Designing a minibinder for glucose-6-phosphate isomerase from Bacillota

Target sequence: MNEKIEAGFFTVFNRQENILENYDHYEERKLSDMHRYFAAEDIRQQMALANNEVIYRVYKKTAPLIAGELEQAVTVINPGQVNGEFFMTKGHYHINEKCSEVFFTLKGEGLLLLQKGQETKWLEMKPDVITYIPAGWGHRTINTSLSEPFVFIAFWPANAGHNYQKSLDEPFGRRVFFYNGSYIVSKVL

Starting binder sequence: MSRLDAEVLKLEAELIKAAAKRLARKKKKNPGKEVTVNEKGVLKDEDGNVVAAVDVTMVHKPKKKR

Modelled complex:
């Protein structure tokens, strides 16, 4: 039986280092970790062999995986691109499709892609913007800068779960590319 | 790569070119402002059925003021 958190605590966003102080779980995704997520898989492989850059880091404060508990994480997406496609998270759906999520953008600029079935939407993320991810929607975040990190904090139900395989089986229909100082959101139906 | 896939890529490239031209004109008319253009296209088979659709949105965001 998971033990419910019985006492309050705090975490601190360290604005200089872009980490969540008092985190207890760390993840990073390098180019080599992103098999089949970017449109140009062959270029991703070539880039990974040449210099296996970190695409994003996650600093997470965990909670018991029971109803009513919340988890939180700071995500830092580095600036960069794979054949014009901006650096991005893998994207996922919640295993528990009744769970929503909230993001608060701390630094930089980016987009949140949302998808449920054939329905797609995207929302701009910039400092002080709070974005709501409805239950049942897959989501992916993208750093739309080639020069600055994109940083946000997320809060979600601890019993939500992350279904990354569904994002591979049902790929996000929209992709975001750099084009001459602008960004493109494209969809092929 | 199938013939259909090649045609979809060609259509997407054409839509990006069209969007870029419209965006350039819109940027000149709207200096310092965010501008957006959208281009859409479809491919049809010999019977007129839609077999693919492409949707491209291009967004220019000006540098944010302090």
């Amino acid at each position: 039986m998971n033990e419910k958190i019985e006492a309050g605590f705090f975490t601190v966003f360290n604005r200089q280092e872009n980490i969540l102080e008092n985190y207890d779980h760390y993840e990073e995704r390098k180019l080599s970790d992103m098999h089949r997520y970017f449109a140009a898989e062959d270029i991703r492989q070539q880039m990974a062999l040449a210099n296996n850059e970190v695409i994003y880091r996650v600093y997470k404060k965990t909670a018991p995986l029971i109803a009513g508990e919340l988890e939180q994480a700071v995500t830092v997406i580095n600036p960069g691109q794979v054949n014009g496609e901006f650096f991005m998270t893998k994207g996922h759906y919640h295993i528990n499709e009744k769970c929503s999520e909230v993001f608060f953008t701390l630094k930089g600029e980016g987009l949140l892609l949302l998808q449920k079935g054939q329905e797609t939407k995207w929302l701009e993320m910039k400092p002080d913007v709070i974005t709501y991810i409805p239950a049942g929607w897959g989501h992916r975040t993208i750093n739309t800068s080639l020069s600055e990190p994109f940083v946000f904090i997320a809060f979600w139900p601890a019993n939500a779960g992350h279904n990354y395989q569904k994002s591979l089986d049902e790929p996000f229909g929209r992709r975001v590319f750099f084009y001459n100082g602008s960004y493109i959101v494209s969809k092929v139906l | 790569m199938s013939r259909l896939d090649a045609e979809v890529l060609k259509l997407e490239a054409e839509l990006i070119k069209a969007a870029a031209k419209r965006l350039a004109r819109k940027k000149k008319k709207n200096p310092g402002k965010e501008v957006t253009v959208n281009e859409k296209g479809v491919l049809k088979d010999e019977d007129g059925n839609v077999v693919a659709a492409v949707d491209v949105t291009m967004v220019h965001k000006p540098k944010k003021k302090r």

Every structure here, and every gain, loss or tie in binding, is a computational estimate and not a measurement.

1. Problem: What do the binder mutations A53S and K61R together do to affinity for the target? Solution: They are predicted to raise it. In a binder loop, Lys61 forms a salt bridge with target Glu124 but lies near the like charge of target Lys126. Arg61 pairs with target Glu109 instead, hydrogen bonds to target Thr144, including its backbone, and still rests on target Tyr183. Its broad guanidinium group, able to serve several partners, plausibly explains the gain. Ser53, on the binder's second strand, keeps alanine's backbone hydrogen bond to target Leu189 but loses the packing. This variant becomes the working design, on which further mutations are made.

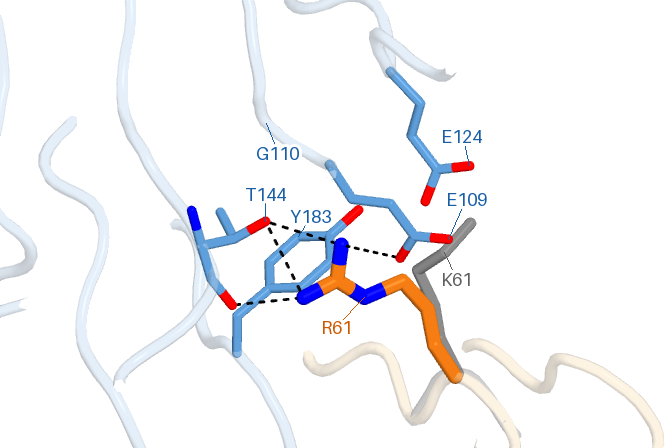
K61R beside target Glu109, Glu124, Thr144 and Tyr183, with the old side chain gray, the new one orange and target residues blue. Here and below, any dashes link polar atoms that lie close in one sampled model; some don't hold up in repeat predictions, and the text doesn't count them.

2. Problem: Rank the variant with E12Q and T57A against the working design: which binds more strongly? Solution: The working design, by a wide predicted margin. Binder Glu12, in the helix, hydrogen bonds to target Ser186, while binder Thr57 lies against target Trp122 and pairs its backbone with target Val185. The variant cannot be placed reliably on the target. Removing the charge or trimming a branched, strand-favoring side chain could be responsible.

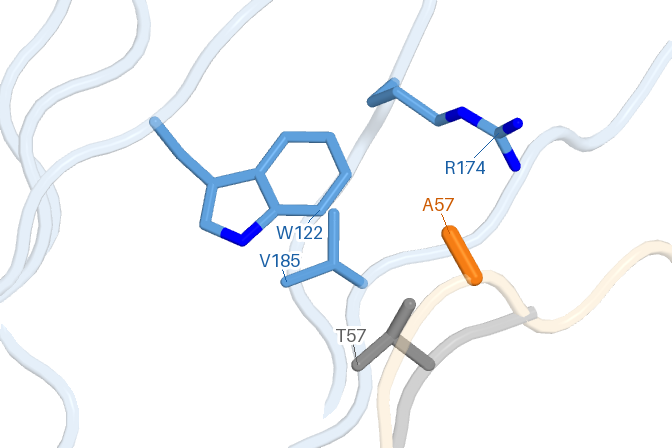
T57A with target Trp122, Arg174 and Val185.

3. Problem: Would K17E with E34R leave the binder holding the target any differently? Solution: Yes, more strongly, by prediction. Binder loop residue Glu34 sits near another acid, target Glu124, and Arg34 turns that repulsion into a salt bridge. This is the likelier cause, since helix position 17 has no lasting target contact either way. Binder Arg61 stops packing on target Glu109. Both mutations are carried forward.

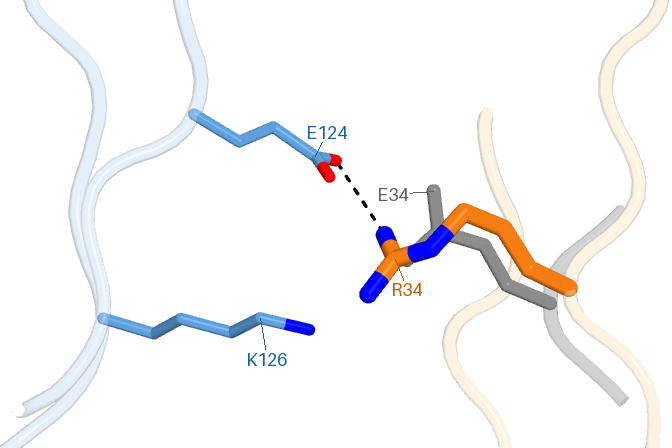
E34R with target Glu124 and Lys126.

4. Problem: Tell me what T36A does to affinity. Solution: It raises the computed affinity and joins the working design. Neither threonine nor alanine at this position in the binder's first strand touches the target steadily. Binder Arg61 regains its packing on target Glu109, so the effect may be indirect, but the contacts do not show how.

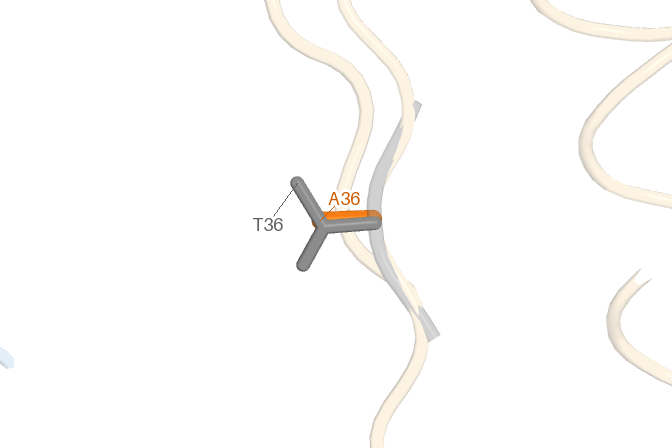
T36A, with no target residue near enough to draw.

5. Problem: Which binds more strongly, the working design or a variant with R34Q and R61K? Solution: The working design is predicted to. Binder Gln34 offers target Glu124 only a neutral hydrogen bond in place of a salt bridge and packing. Binder Lys61 still pairs with target Glu109 and leans on target Tyr183, but no longer bonds to target Thr144. Either loss could matter.

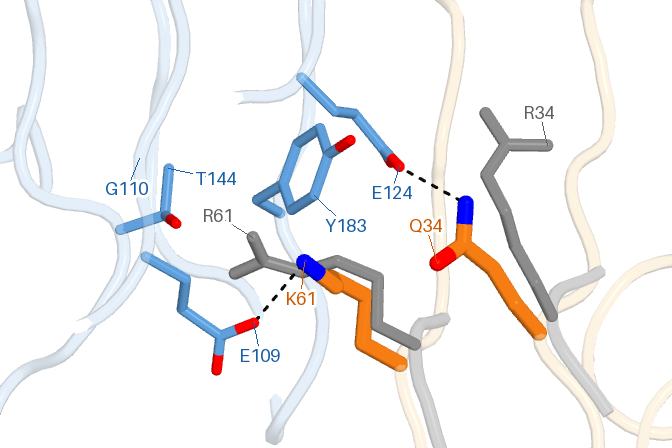
R61K and R34Q with target Glu109, Glu124, Thr144 and Tyr183.

6. Problem: Would M58E with R66H change how the binder binds? Solution: Yes, it is expected to bind far more weakly, and no dependable complex emerges. Binder Met58, on the second strand, nestles against target Tyr179 and Ile184, a hydrophobic surface poorly suited to a carboxylate. Binder Arg66 forms a salt bridge with target Asp128, which a mostly neutral histidine is unlikely to sustain. The two effects cannot be separated.

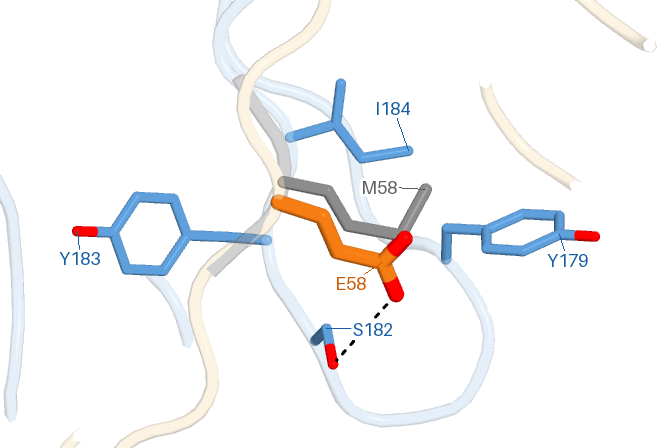
M58E with target Tyr179, Ser182, Tyr183 and Ile184.

7. Problem: What do R34K and H60N do to affinity? Solution: They leave the predicted affinity about the same. Binder Lys34 keeps the salt bridge to target Glu124, though not the packing. On the second strand, binder His60 only grazes target Gly181 and Ser182, whereas Asn60 hydrogen bonds to that serine. Positive charge may be enough at position 34, unless a loss and a gain cancel. Neither mutation is kept.

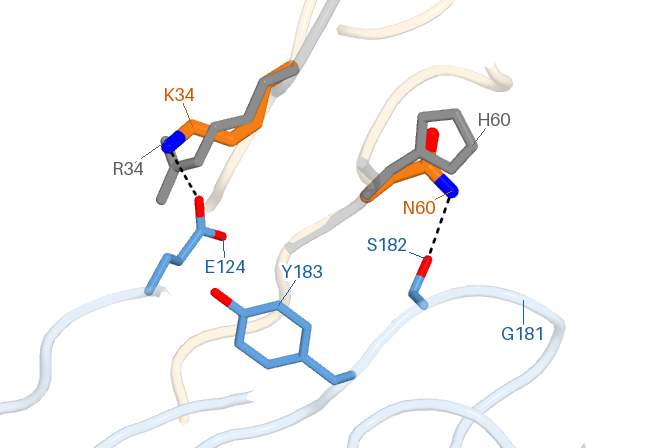
R34K and H60N with target Glu124, Gly181, Ser182 and Tyr183.

8. Problem: Rank R34P with R61K against the working design: which is the stronger binder? Solution: The working design appears stronger in the model. Binder Pro34, uncharged and rigid, loses hold of target Glu124. Binder Lys61 now pairs with both target Glu109 and Glu124, but gives up the contacts with target Thr144 and Tyr183. One lysine shared between the acids seems a poor substitute for the arginines.

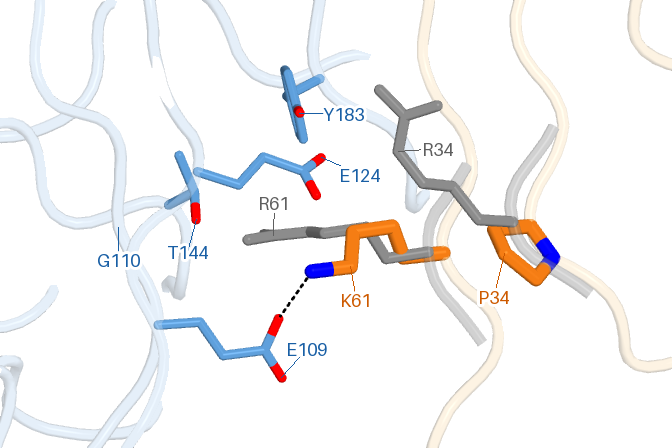
R61K and R34P with target Glu109, Glu124, Thr144 and Tyr183.

9. Problem: Would R61K alone make any difference to binding? Solution: Yes, predicted binding is weaker. Binder Lys61 retains the salt bridge to target Glu109 and packs on target Glu124, but loses the hydrogen bonds to target Thr144 and the packing on target Tyr183. Binder Val54 also slips off target Val188. With the charge unchanged, arginine's shape and extra hydrogen bond donors are probably what count. This mutation could also account for the declines in variants 5 and 8.

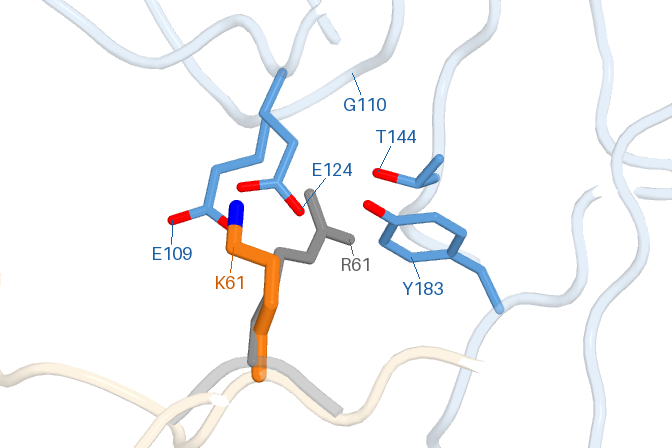
R61K with target Glu109, Glu124, Thr144 and Tyr183.

10. Problem: Tell me what V8I does to affinity. Solution: It leaves the computed affinity essentially unchanged. Valine and isoleucine at this position in the binder's helix both rest against target Val188. The hydrophobic contact apparently has room for an extra carbon but gains nothing from it, and Val8 stays.

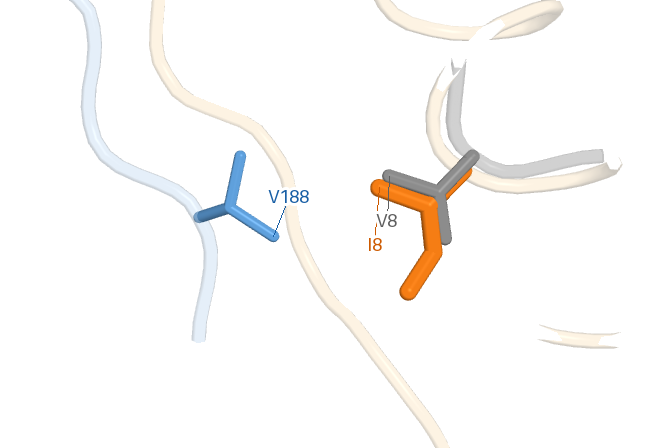
V8I with target Val188.

11. Problem: Between the working design and a variant with A20F and R61F, which binds more strongly? Solution: The prediction strongly favors the working design, with no trustworthy placement for the variant. Binder Ala20, in the helix, sits against target Tyr179, where a phenyl ring may not fit. Binder Phe61 can supply neither the salt bridge to target Glu109 nor arginine's hydrogen bonds to target Thr144. Either change might be enough.

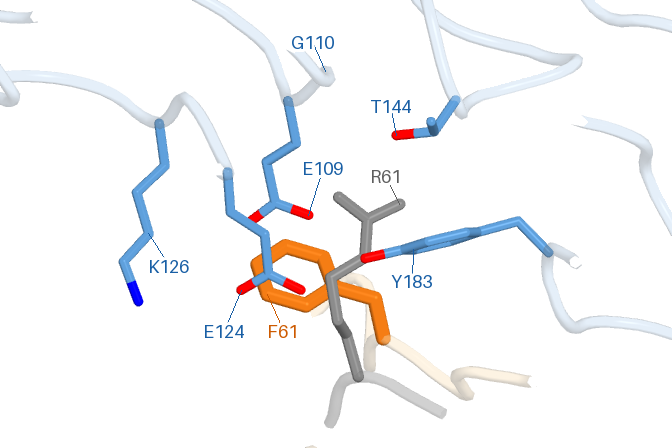
R61F with target Glu109, Glu124, Lys126, Thr144 and Tyr183.

12. Problem: Would E12L with R34Y alter binding? Solution: Yes, it is modelled as much weaker. Binder Leu12 merely brushes target Ser186, to which glutamate hydrogen bonds. Binder Tyr34 packs on target Glu124 and hydrogen bonds to it, but offers no opposite charge. Both variants that replace Glu12 fare very poorly, which suggests it matters, though each has a second mutation.

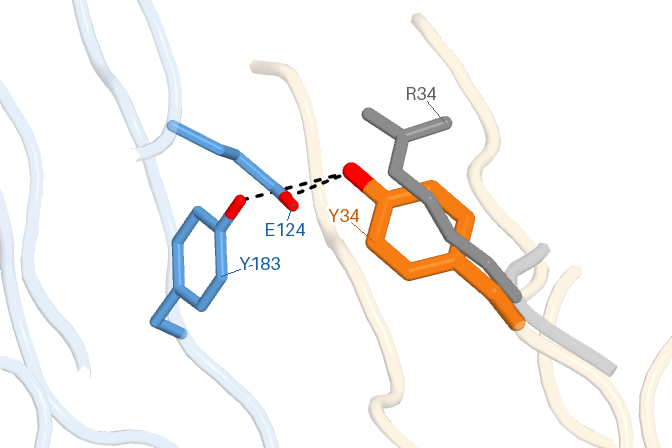
R34Y with target Glu124 and Tyr183.

13. Problem: What do A18E and A52G do to affinity? Solution: They are predicted to raise it, and both enter the working design. Position 18 in the binder's helix makes no stable target contact before or after, and position 52 on its second strand only skims target Leu189 as alanine or glycine. The contacts leave this gain unexplained.

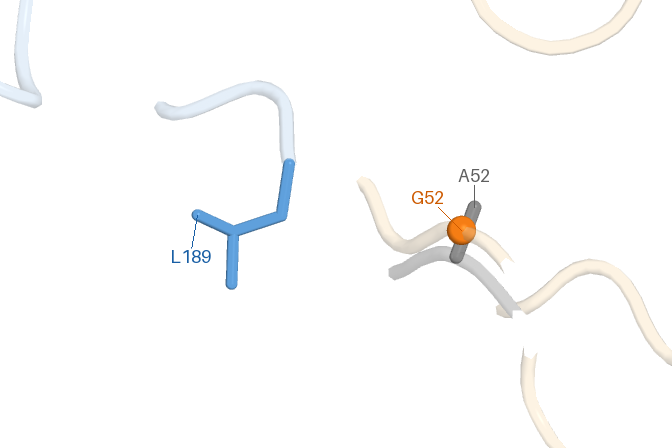
A52G with target Leu189.

14. Problem: Rank V56L against the working design: which binds more strongly? Solution: The working design is predicted to be far stronger, and the variant finds no convincing position on the target. Binder Val56 has only slight contact with target Ile184, Val185 and Ser186, but lies in the middle of the strand that pairs with them. Valine branches close to the backbone and favors strands. The longer leucine may disturb that strand or crowd the binder's own core.

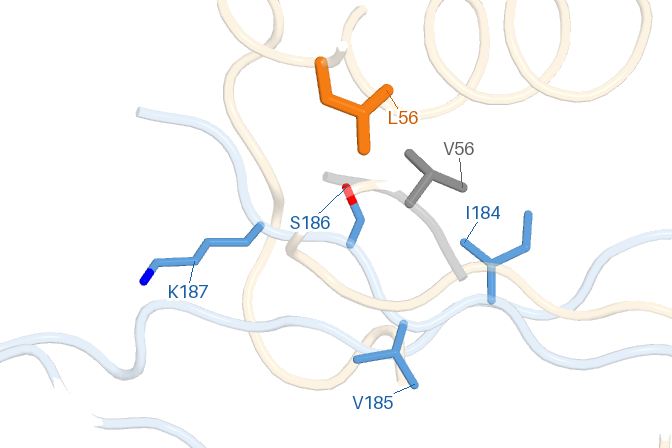
V56L, laid onto the earlier design's pose, with target Ile184, Val185, Ser186 and Lys187.

15. Problem: Would L23V with K64P leave the binder binding any differently? Solution: No, essentially no differently in the model. Binder helix position 23 just reaches target Ser182 with either side chain. In the binder's tail, Pro64 gives up lysine's faint contact with target Glu109 and Pro127, while binder Met58 gains packing on target Ser182. These peripheral positions seem tolerant, and the working design stands.

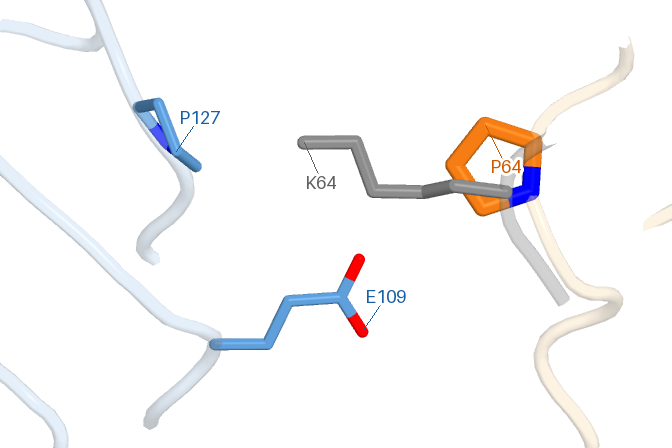
K64P with target Glu109 and Pro127.

16. Problem: Tell me what V56L with K64P does to affinity. Solution: It sharply lowers the predicted affinity and leaves the binding arrangement uncertain. Binder Lys64 has only marginal contact with target Glu109 and Pro127, and proline is tolerated there in variant 15. Replacing binder Val56, beside target Ile184 to Ser186, is the probable cause, since that suffices by itself.

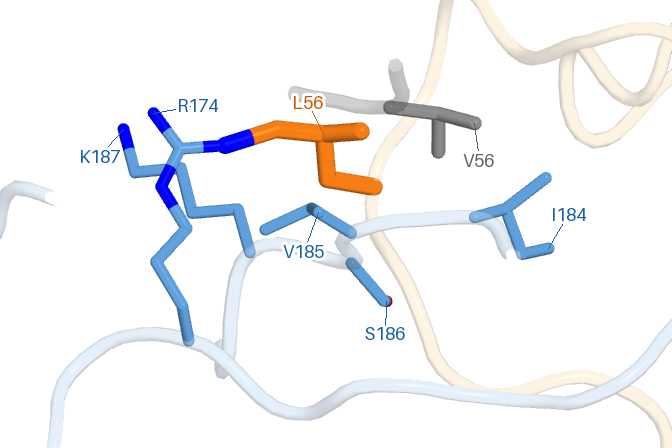
V56L with target Arg174, Ile184, Val185, Ser186 and Lys187.

17. Problem: Which binds more strongly, the working design or a variant with V8I and V56L? Solution: The working design, by a large computed margin, and the variant has no reliable fit. Alone, binder Ile8 preserves valine's contact with target Val188 at no evident cost, so the inference again points to Leu56 in the binder's pairing strand.

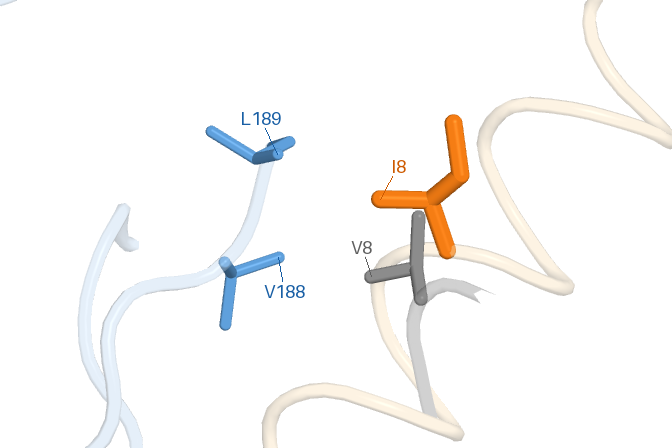
V8I with target Val188 and Leu189.

18. Problem: Would L43V with V56L change binding? Solution: Yes, predicted binding is far weaker, with no credible complex. Binder Leu43, on the first strand, makes no sustained target contact, and its replacement is untested alone. Shrinking it evidently does not make up for enlarging binder Val56 beside target Ile184 to Ser186.

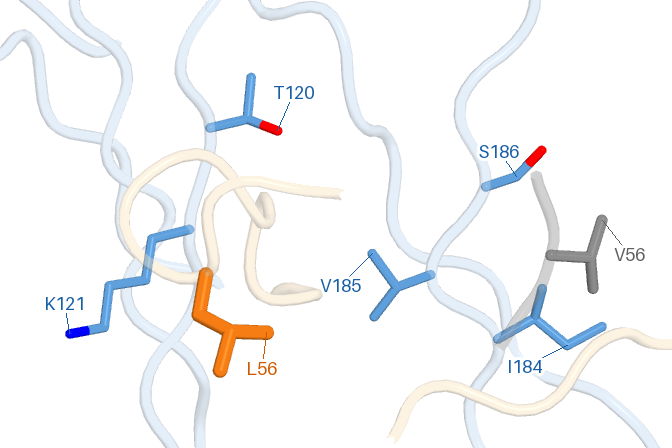
V56L, laid onto the earlier design's pose, with target Thr120, Lys121, Ile184, Val185 and Ser186.

The best design overall is variant 13, carrying K17E, A18E, E34R, T36A, A52G, A53S and K61R. It is predicted to bind far better than the starting binder, through a confidently modelled interface.

Final binder sequence: MSRLDAEVLKLEAELIEEAAKRLARKKKKNPGKRVAVNEKGVLKDEDGNVVGSVDVTMVHRPKKKR

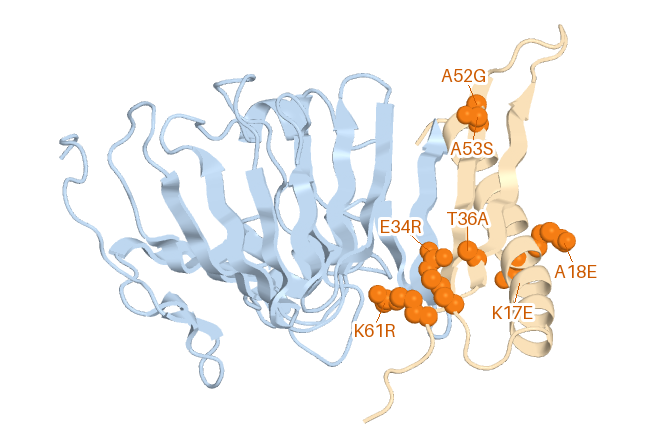
The whole final complex, with the target pale blue, the binder pale orange and side chains that differ from the start as orange spheres.

What, then, does this target want? The predictions favor a binder strand that pairs with the target's last strand, with backbone hydrogen bonds from binder Ser53, Asp55, Thr57 and Val59 to target Leu189, Lys187, Val185 and Tyr183 respectively. Along it, binder Asp55 supplies an acid for target Arg174, and binder Thr57 packs on target Trp122. Nonpolar side chains cover the hydrophobic surfaces: binder Val8 and Val54 on target Val188, binder Ile16 and Met58 on target Tyr179 and Ile184, and the small binder Ala20 on target Tyr179.

At the polar sites, the predictions favor arginine specifically at binder position 61, for target Glu109, Thr144 and Tyr183. They also favor a positive charge at position 34 for target Glu124 and, less certainly, glutamate at position 12 for target Ser186.

The clearest things to avoid are leucine at binder position 56 and lysine at 61. The predictions also discourage an acidic or neutral residue at 34, alanine at 57, an acid at 58 and bulk at 20, although each of these is assessed only alongside another mutation.